Side-chain replacements in a minibinder against an SRPBCC family protein

A tryptophan on a helix is the landmark of this site on an SRPBCC family protein from Sphingomonadales, where helical residues meet loops bearing hydrophobic and acidic side chains. All structures and outcomes here are computed, and none has been checked by experiment.

Target sequence: MAVVTLAERIEAPADAVWDYVCWHGVAKLDQYSGGFFRKIEFQGDEPRVGITKTIYPHDGLPISERLESLDLADRTYRYRLTDVGSLPITDYRGYVRVTPAGPAACHLKIECEFTAVEVSEAEWIETWLAMETQLVTEIRRALAG

Starting 63-residue binder: MEVEAEVEYEDGSRIRRERQRFLAADGMPLDLAFILGLPFNRPLYRLVYRAGRIREVRVWEVN

Here is the predicted structure of the unmutated complex.
Amino acid sequence: MAVVTLAERIEAPADAVWDYVCWHGVAKLDQYSGGFFRKIEFQGDEPRVGITKTIYPHDGLPISERLESLDLADRTYRYRLTDVGSLPITDYRGYVRVTPAGPAACHLKIECEFTAVEVSEAEWIETWLAMETQLVTEIRRALAG
Amino acid sequence: MEVEAEVEYEDGSRIRRERQRFLAADGMPLDLAFILGLPFNRPLYRLVYRAGRIREVRVWEVN
Repeated sequence: MAVVTLAERIEAPADAVWDYVCWHGVAKLDQYSGGFFRKIEFQGDEPRVGITKTIYPHDGLPISERLESLDLADRTYRYRLTDVGSLPITDYRGYVRVTPAGPAACHLKIECEFTAVEVSEAEWIETWLAMETQLVTEIRRALAG
Repeated sequence: MEVEAEVEYEDGSRIRRERQRFLAADGMPLDLAFILGLPFNRPLYRLVYRAGRIREVRVWEVN
């Protein structure tokens, strides 16, 4: 079981960043970013504990995520992968939080726990960090432009 | 688009080159396509990480 955290200060209001990292908002970022994924299918249009989404990457099998906890006032949620698709991991749990740092800035925290399968923890941590760092880069681009 | 990665690596005393193809969004920058391809393509992931000592990775669009 490994735990990995990416924490970034973003020079944009918390609600602006939340619009891209909340449960449904990731689809907006994906379309802005030129399609990280081939498509994302959501169960429903309102976030609530127990709903799922399915991510269809351009390559590999689809991934299913289930919303496990949600605090809209605190801009925080947790989820887990219910189908890992082609990812070399099991027992994946995710965490997202956006915390204001005054009216024009915020802190974004993205965290996961996982068990590596067929790969080392260090190798998959590096891969996860690269992917999530690119996600943050795209958020900054979306908010600057 | 179809993307191909070639990994040059040390396997004991030998230098080996292996290739793996994967799919990415049309027009995606190749370095981003590689970053996003790795977690979702187990053959690519195994190639990149099983080698131990990678000397070079090259990436290009096939089509």

The binder sets Tyr45 against that tryptophan, the target's Trp124, and Phe40 against a hydrophobic patch. Each round alters the best design so far, called the reference.

Round 1. Phe22Trp/Leu36Phe is expected to reduce affinity sharply. In the reference, Phe22 on the binder's second strand rests on target Asp59, and Leu36 in its first helix meets target Phe36. The variant cannot be placed reliably, perhaps because one of the larger side chains lacks room.

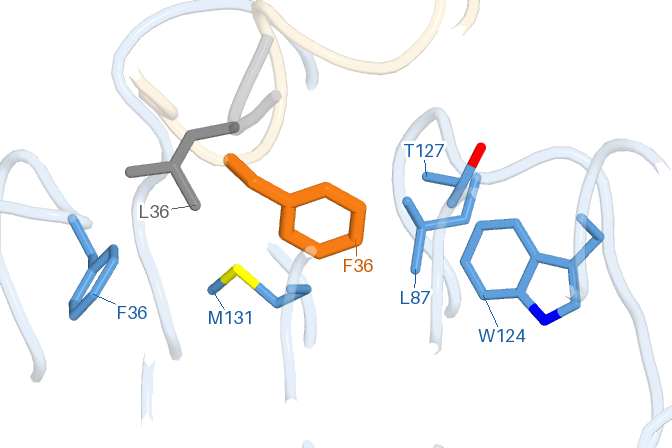
Leu36Phe, with the old side chain in gray, the new in orange, and target residues including Phe36 and Met131 in blue. Each close-up shows one of several predicted models, with close polar atoms joined by dashes; the discussion ignores those that don't recur across predictions.

Round 2. Leu23Ser/Asn41His brings a large predicted loss. The binder's Leu23 and loop residue Asn41 both touch and hydrogen-bond to target Asp59, the leucine bonding through its backbone. No convincing complex emerges. Serine could keep a backbone bond, so the histidine may be the greater problem, though neither is tested alone.

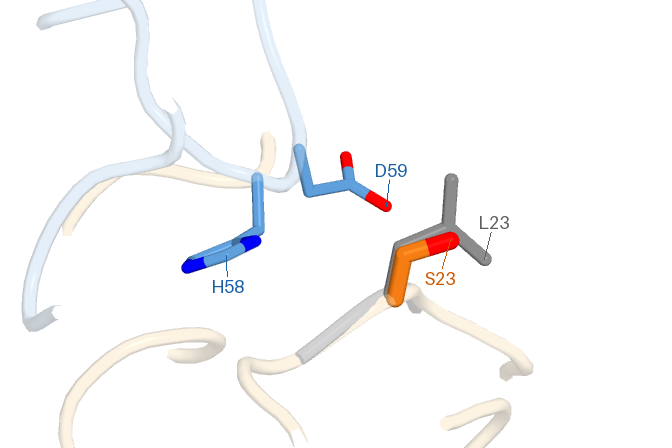
Leu23Ser overlaid on the reference pose, beside target His58 and Asp59.

Round 3. With Phe40Lys/Tyr45Met, computed binding goes down steeply. Binder Phe40 sits among target Phe37, Pro57, Ile63, Leu87 and Met131, while Tyr45, in the binder's second helix, lies against target Trp124 and hydrogen-bonds to its backbone. The variant's position is uncertain. Burying a charge is probably costly, and methionine lacks tyrosine's ring and hydroxyl.

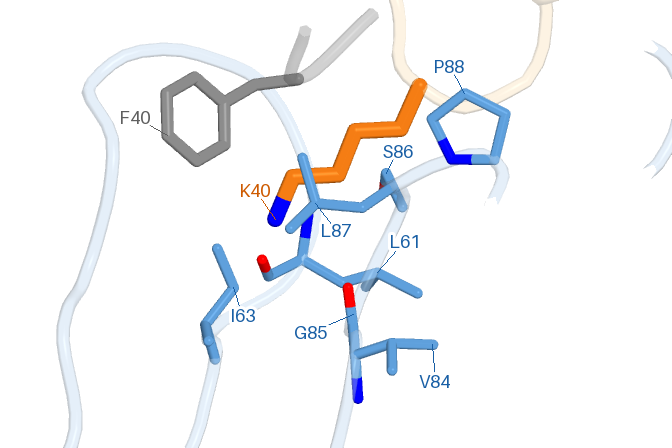
Phe40Lys overlaid on the reference pose, near target Leu61, Ile63 and Leu87.

Round 4. Met28Tyr/Tyr45Val is predicted to be strongly deleterious. The binder's loop residue Met28 only grazes target Gly35 and Phe36, whereas its Tyr45 spans target Pro88, Val119, Trp124 and Thr127. Valine seems too short for that surface, although there is no dependable structure to inspect.

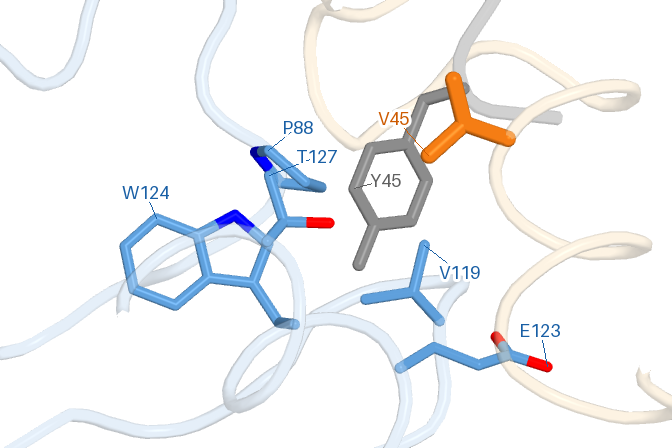
Tyr45Val overlaid on the reference pose, with target Pro88, Val119, Trp124 and Thr127.

Round 5. Met28Leu/Tyr49Lys is computed to be highly unfavorable. Tyr49, in the binder's second helix, leans on target Glu123 and hydrogen-bonds to Glu126 and Thr127. Lysine might seem suited to these acids, yet the variant finds no clear placement, suggesting that opposite charge is not enough.

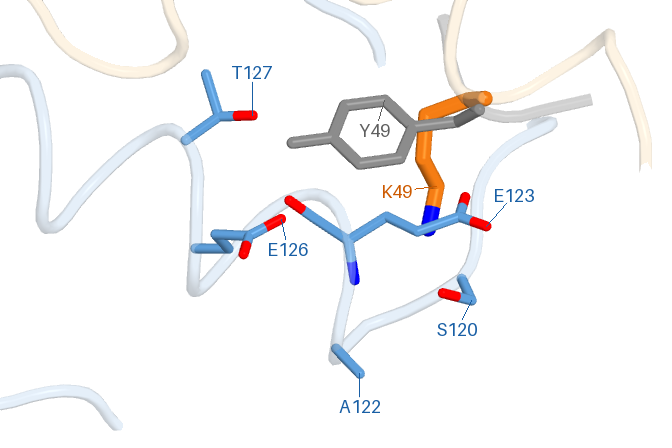
Tyr49Lys overlaid on the reference pose, beside target Glu123, Glu126 and Thr127.

Round 6. Leu38Phe/Phe40Ile gives a large predicted loss. Leu38, in the binder's first helix, only brushes target Thr127, while its Phe40 occupies the hydrophobic patch. No reliable arrangement results. Isoleucine may not fill the space as a flat ring does, but added bulk at 38 could also be responsible.

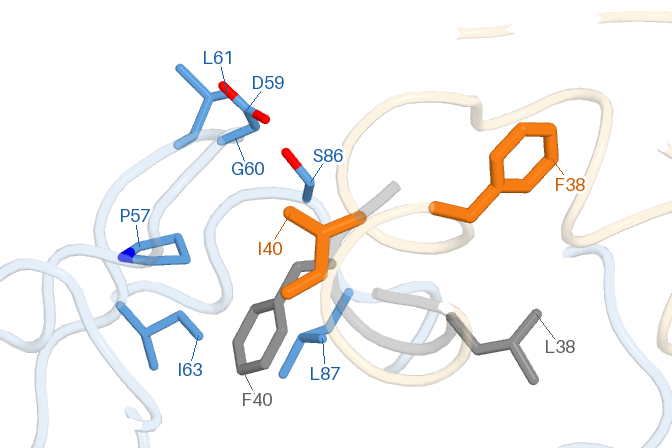
Phe40Ile and Leu38Phe, with target Pro57, Ile63 and Leu87.

Round 7. Leu23Arg/Pro39Phe is expected to enhance affinity greatly. Pro39, in the binder's first helix, touches only target Thr127; phenylalanine also reaches Leu87, Trp124, Trp128 and Met131. Binder Arg23 keeps the backbone bond to target Asp59 and adds a hydrogen bond to the backbone of His58. Elsewhere, binder Leu32 gains contact with target Phe36, Tyr45 leaves target Pro88, and Arg46 loses its salt bridge to target Glu118. Covering more nonpolar surface plausibly explains the gain, though the replacements are not separated. This variant becomes the reference.

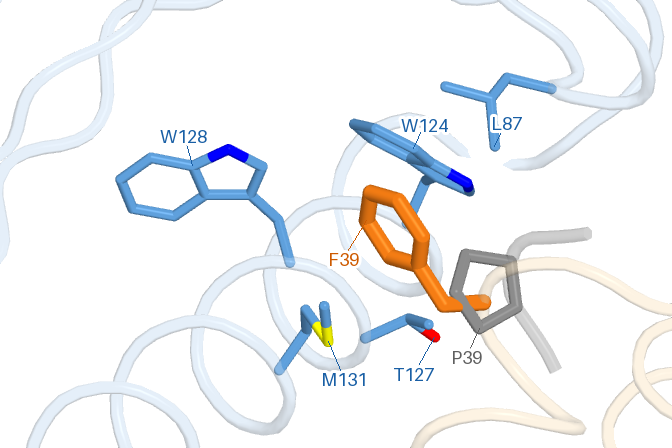
Pro39Phe with target Leu87, Trp124, Thr127, Trp128 and Met131.

Round 8. Leu38Ile/Arg42Glu is predicted to be about neutral. Isoleucine sits more fully against target Thr127. Arg42, in the binder's second helix, lies on target Ser86 and Pro88, whereas glutamate just skims Ser86. The effects may cancel or both be small, and the reference stands.

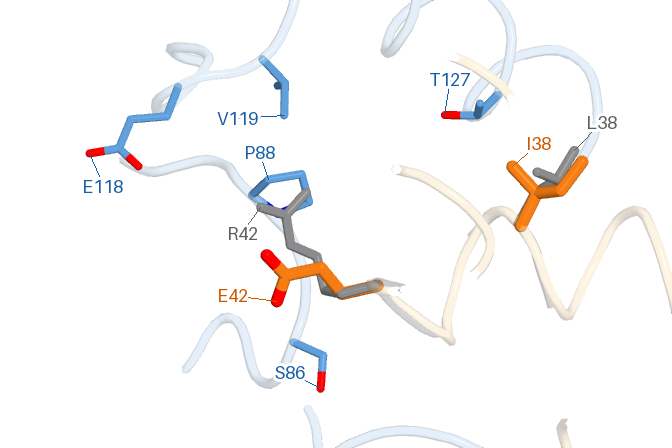
Arg42Glu and Leu38Ile, with target Ser86, Pro88, Glu118 and Thr127.

Round 9. For Leu32Met/Leu38Glu, computed binding goes far down. Leu32, in the binder's first helix, contacts target Tyr32, Phe36 and Gln134, while binder Leu38 scarcely reaches target Thr127. Without a trustworthy complex, a more flexible chain at 32 and a charge beside the nonpolar contacts are only candidate causes.

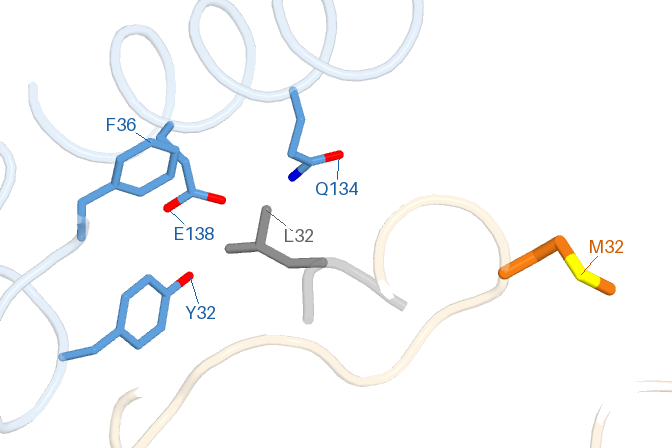
Leu32Met overlaid on the reference pose, near target Tyr32, Phe36 and Gln134.

Round 10. Ala25Leu/Leu38Phe is computed to be very unfavorable. Ala25, in a binder loop, rests its methyl group on target His58, and Leu38 remains at the interface's edge. Both side chains grow and the binding mode becomes uncertain, which may reflect crowding at either position.

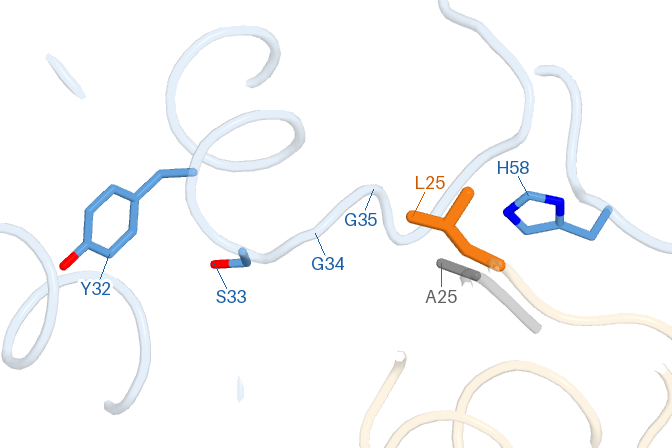
Ala25Leu with target Ser33, Gly34, Gly35 and His58.

Round 11. Ala25Val/Tyr49Arg is expected to reduce affinity substantially. Valine keeps target His58 and adds Ser33 and Gly34. Arginine, like tyrosine, lies on target Glu123; it also forms a salt bridge with Glu126 and hydrogen bonds to Thr127 and the Glu123 backbone. Binder Leu32 does lose target Phe36, but the contacts do not explain so large a drop.

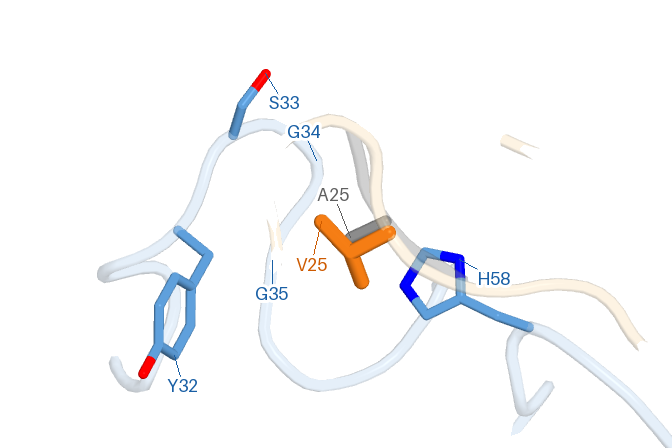
Ala25Val with target Ser33, Gly34 and His58.

Round 12. Gly27Leu/Tyr45Ile produces a large predicted loss. The binder's loop residue Gly27 hardly meets target Tyr32, while its Tyr45 covers target Val119, Glu123 and Trp124. The variant has no well-defined placement. Isoleucine cannot supply tyrosine's hydrogen bond, and replacing glycine may strain the loop.

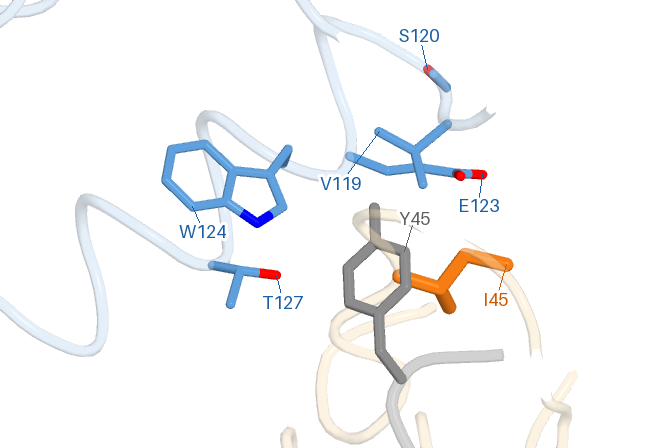
Tyr45Ile overlaid on the reference pose, beside target Val119, Glu123 and Trp124.

Round 13. Arg23Leu/Leu32Val is predicted to be beneficial. The restored leucine gives up the bond to target His58 but lies against Asp59 again, keeping its backbone hydrogen bond. Valine retains target Gln134 and releases Tyr32 and Phe36. These contacts offer no clear reason for the gain, though arginine is evidently dispensable here. Both replacements pass into the new reference.

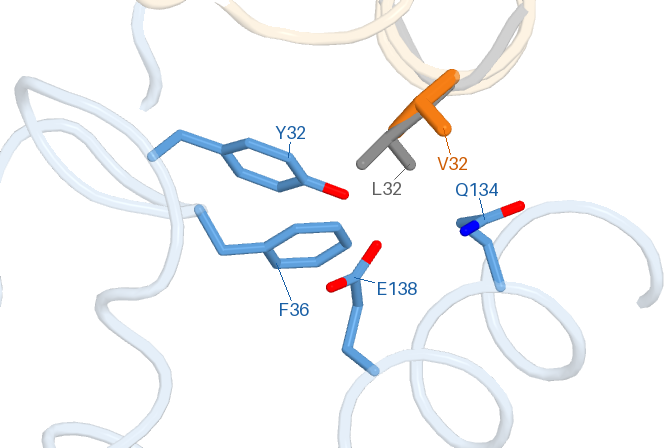
Leu32Val with target Tyr32, Phe36, Gln134 and Glu138.

Round 14. Phe22Asn/Asp26Asn sends computed binding sharply down. Binder Phe22 now only grazes target Asp59, and the binder's loop residue Asp26 shares a backbone-to-backbone hydrogen bond with target Ser33. Asparagine could preserve that bond, yet no credible complex appears. An effect on the binder's own fold is possible.

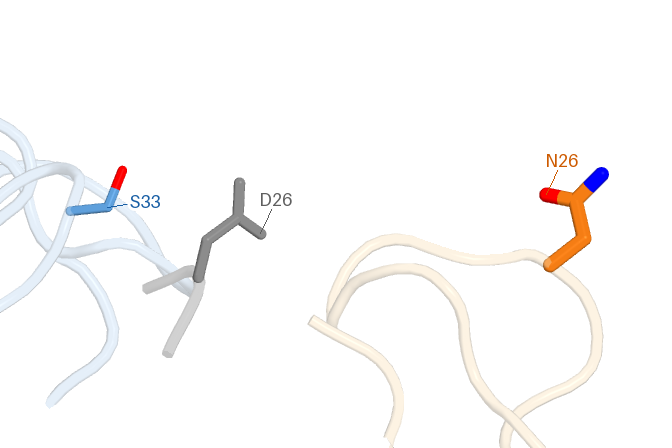
Asp26Asn overlaid on the reference pose, beside target Ser33.

Round 15. Met28Gln/Asn41Met is predicted to be severely deleterious. Binder Met28 now lies against target Tyr32 and Phe36, and binder Asn41 hydrogen-bonds to target Asp59. The variant cannot be positioned with confidence. A polar amide may suit the rings poorly, and methionine's side chain cannot donate a hydrogen bond to the acid.

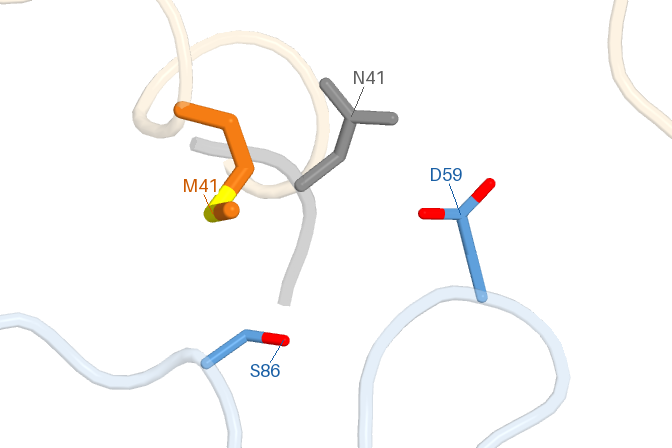
Asn41Met overlaid on the reference pose, with target Asp59 and Ser86.

Round 16. Phe22Tyr/Leu38Tyr is computed to be strongly unfavorable. Both marginal positions gain contact: Tyr22 rests on target Asp59, and Tyr38 hydrogen-bonds to target Thr127. Binder Tyr45 picks up target Pro88 but loses Glu123 and its bond to Trp124, while binder Tyr49 gains target Val119 but loses its bond to Glu126. The new contacts may come at the expense of better ones on the second helix.

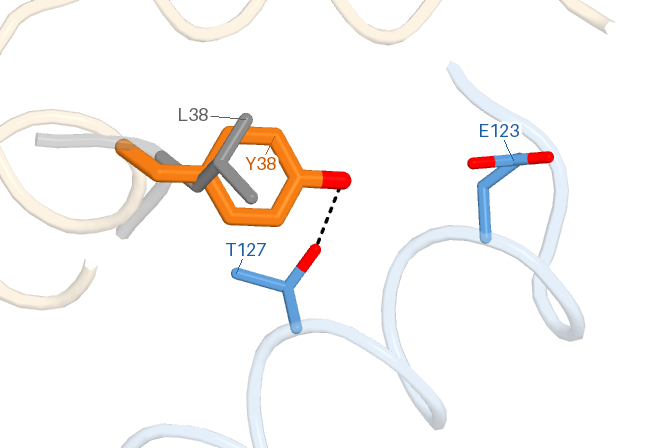
Leu38Tyr with target Glu123 and Thr127.

The best design comes from round 13. It differs from the start by Leu32Val/Pro39Phe, with a large predicted gain and a confidently modelled interface.

Final sequence: MEVEAEVEYEDGSRIRRERQRFLAADGMPLDVAFILGLFFNRPLYRLVYRAGRIREVRVWEVN

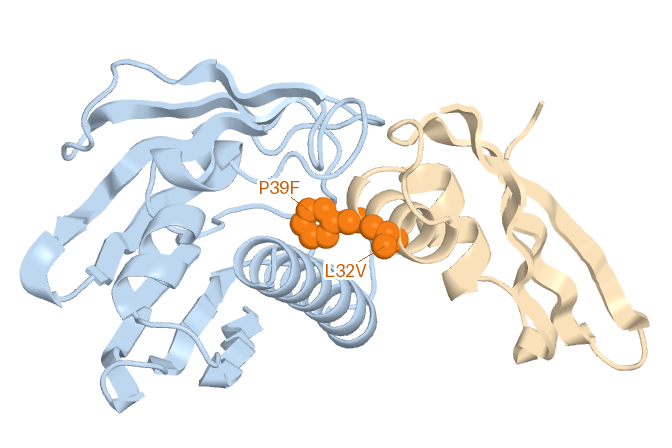
The final complex, with the target in pale blue, the binder in pale orange, and the side chains from Leu32Val/Pro39Phe as orange spheres.

For this target, the predictions favor an aromatic center on the binder: Phe39 against target Leu87, Trp124, Trp128 and Met131, and Phe40 in the adjoining hydrophobic patch. They favor tyrosines at binder positions 45 and 49, combining ring contact with hydrogen bonds to the target's Trp124 backbone and Glu126. Around these, binder Leu23 and Asn41 hold target Asp59, Met28 covers target Tyr32 and Phe36, and compact side chains suit positions 25 and 32. Because replacements always come in pairs, each preference is an inference. The predictions argue against exchanging the central rings for aliphatic or charged side chains, putting an aromatic or acidic residue at binder position 38, and adding peripheral contacts that disturb existing hydrogen bonds.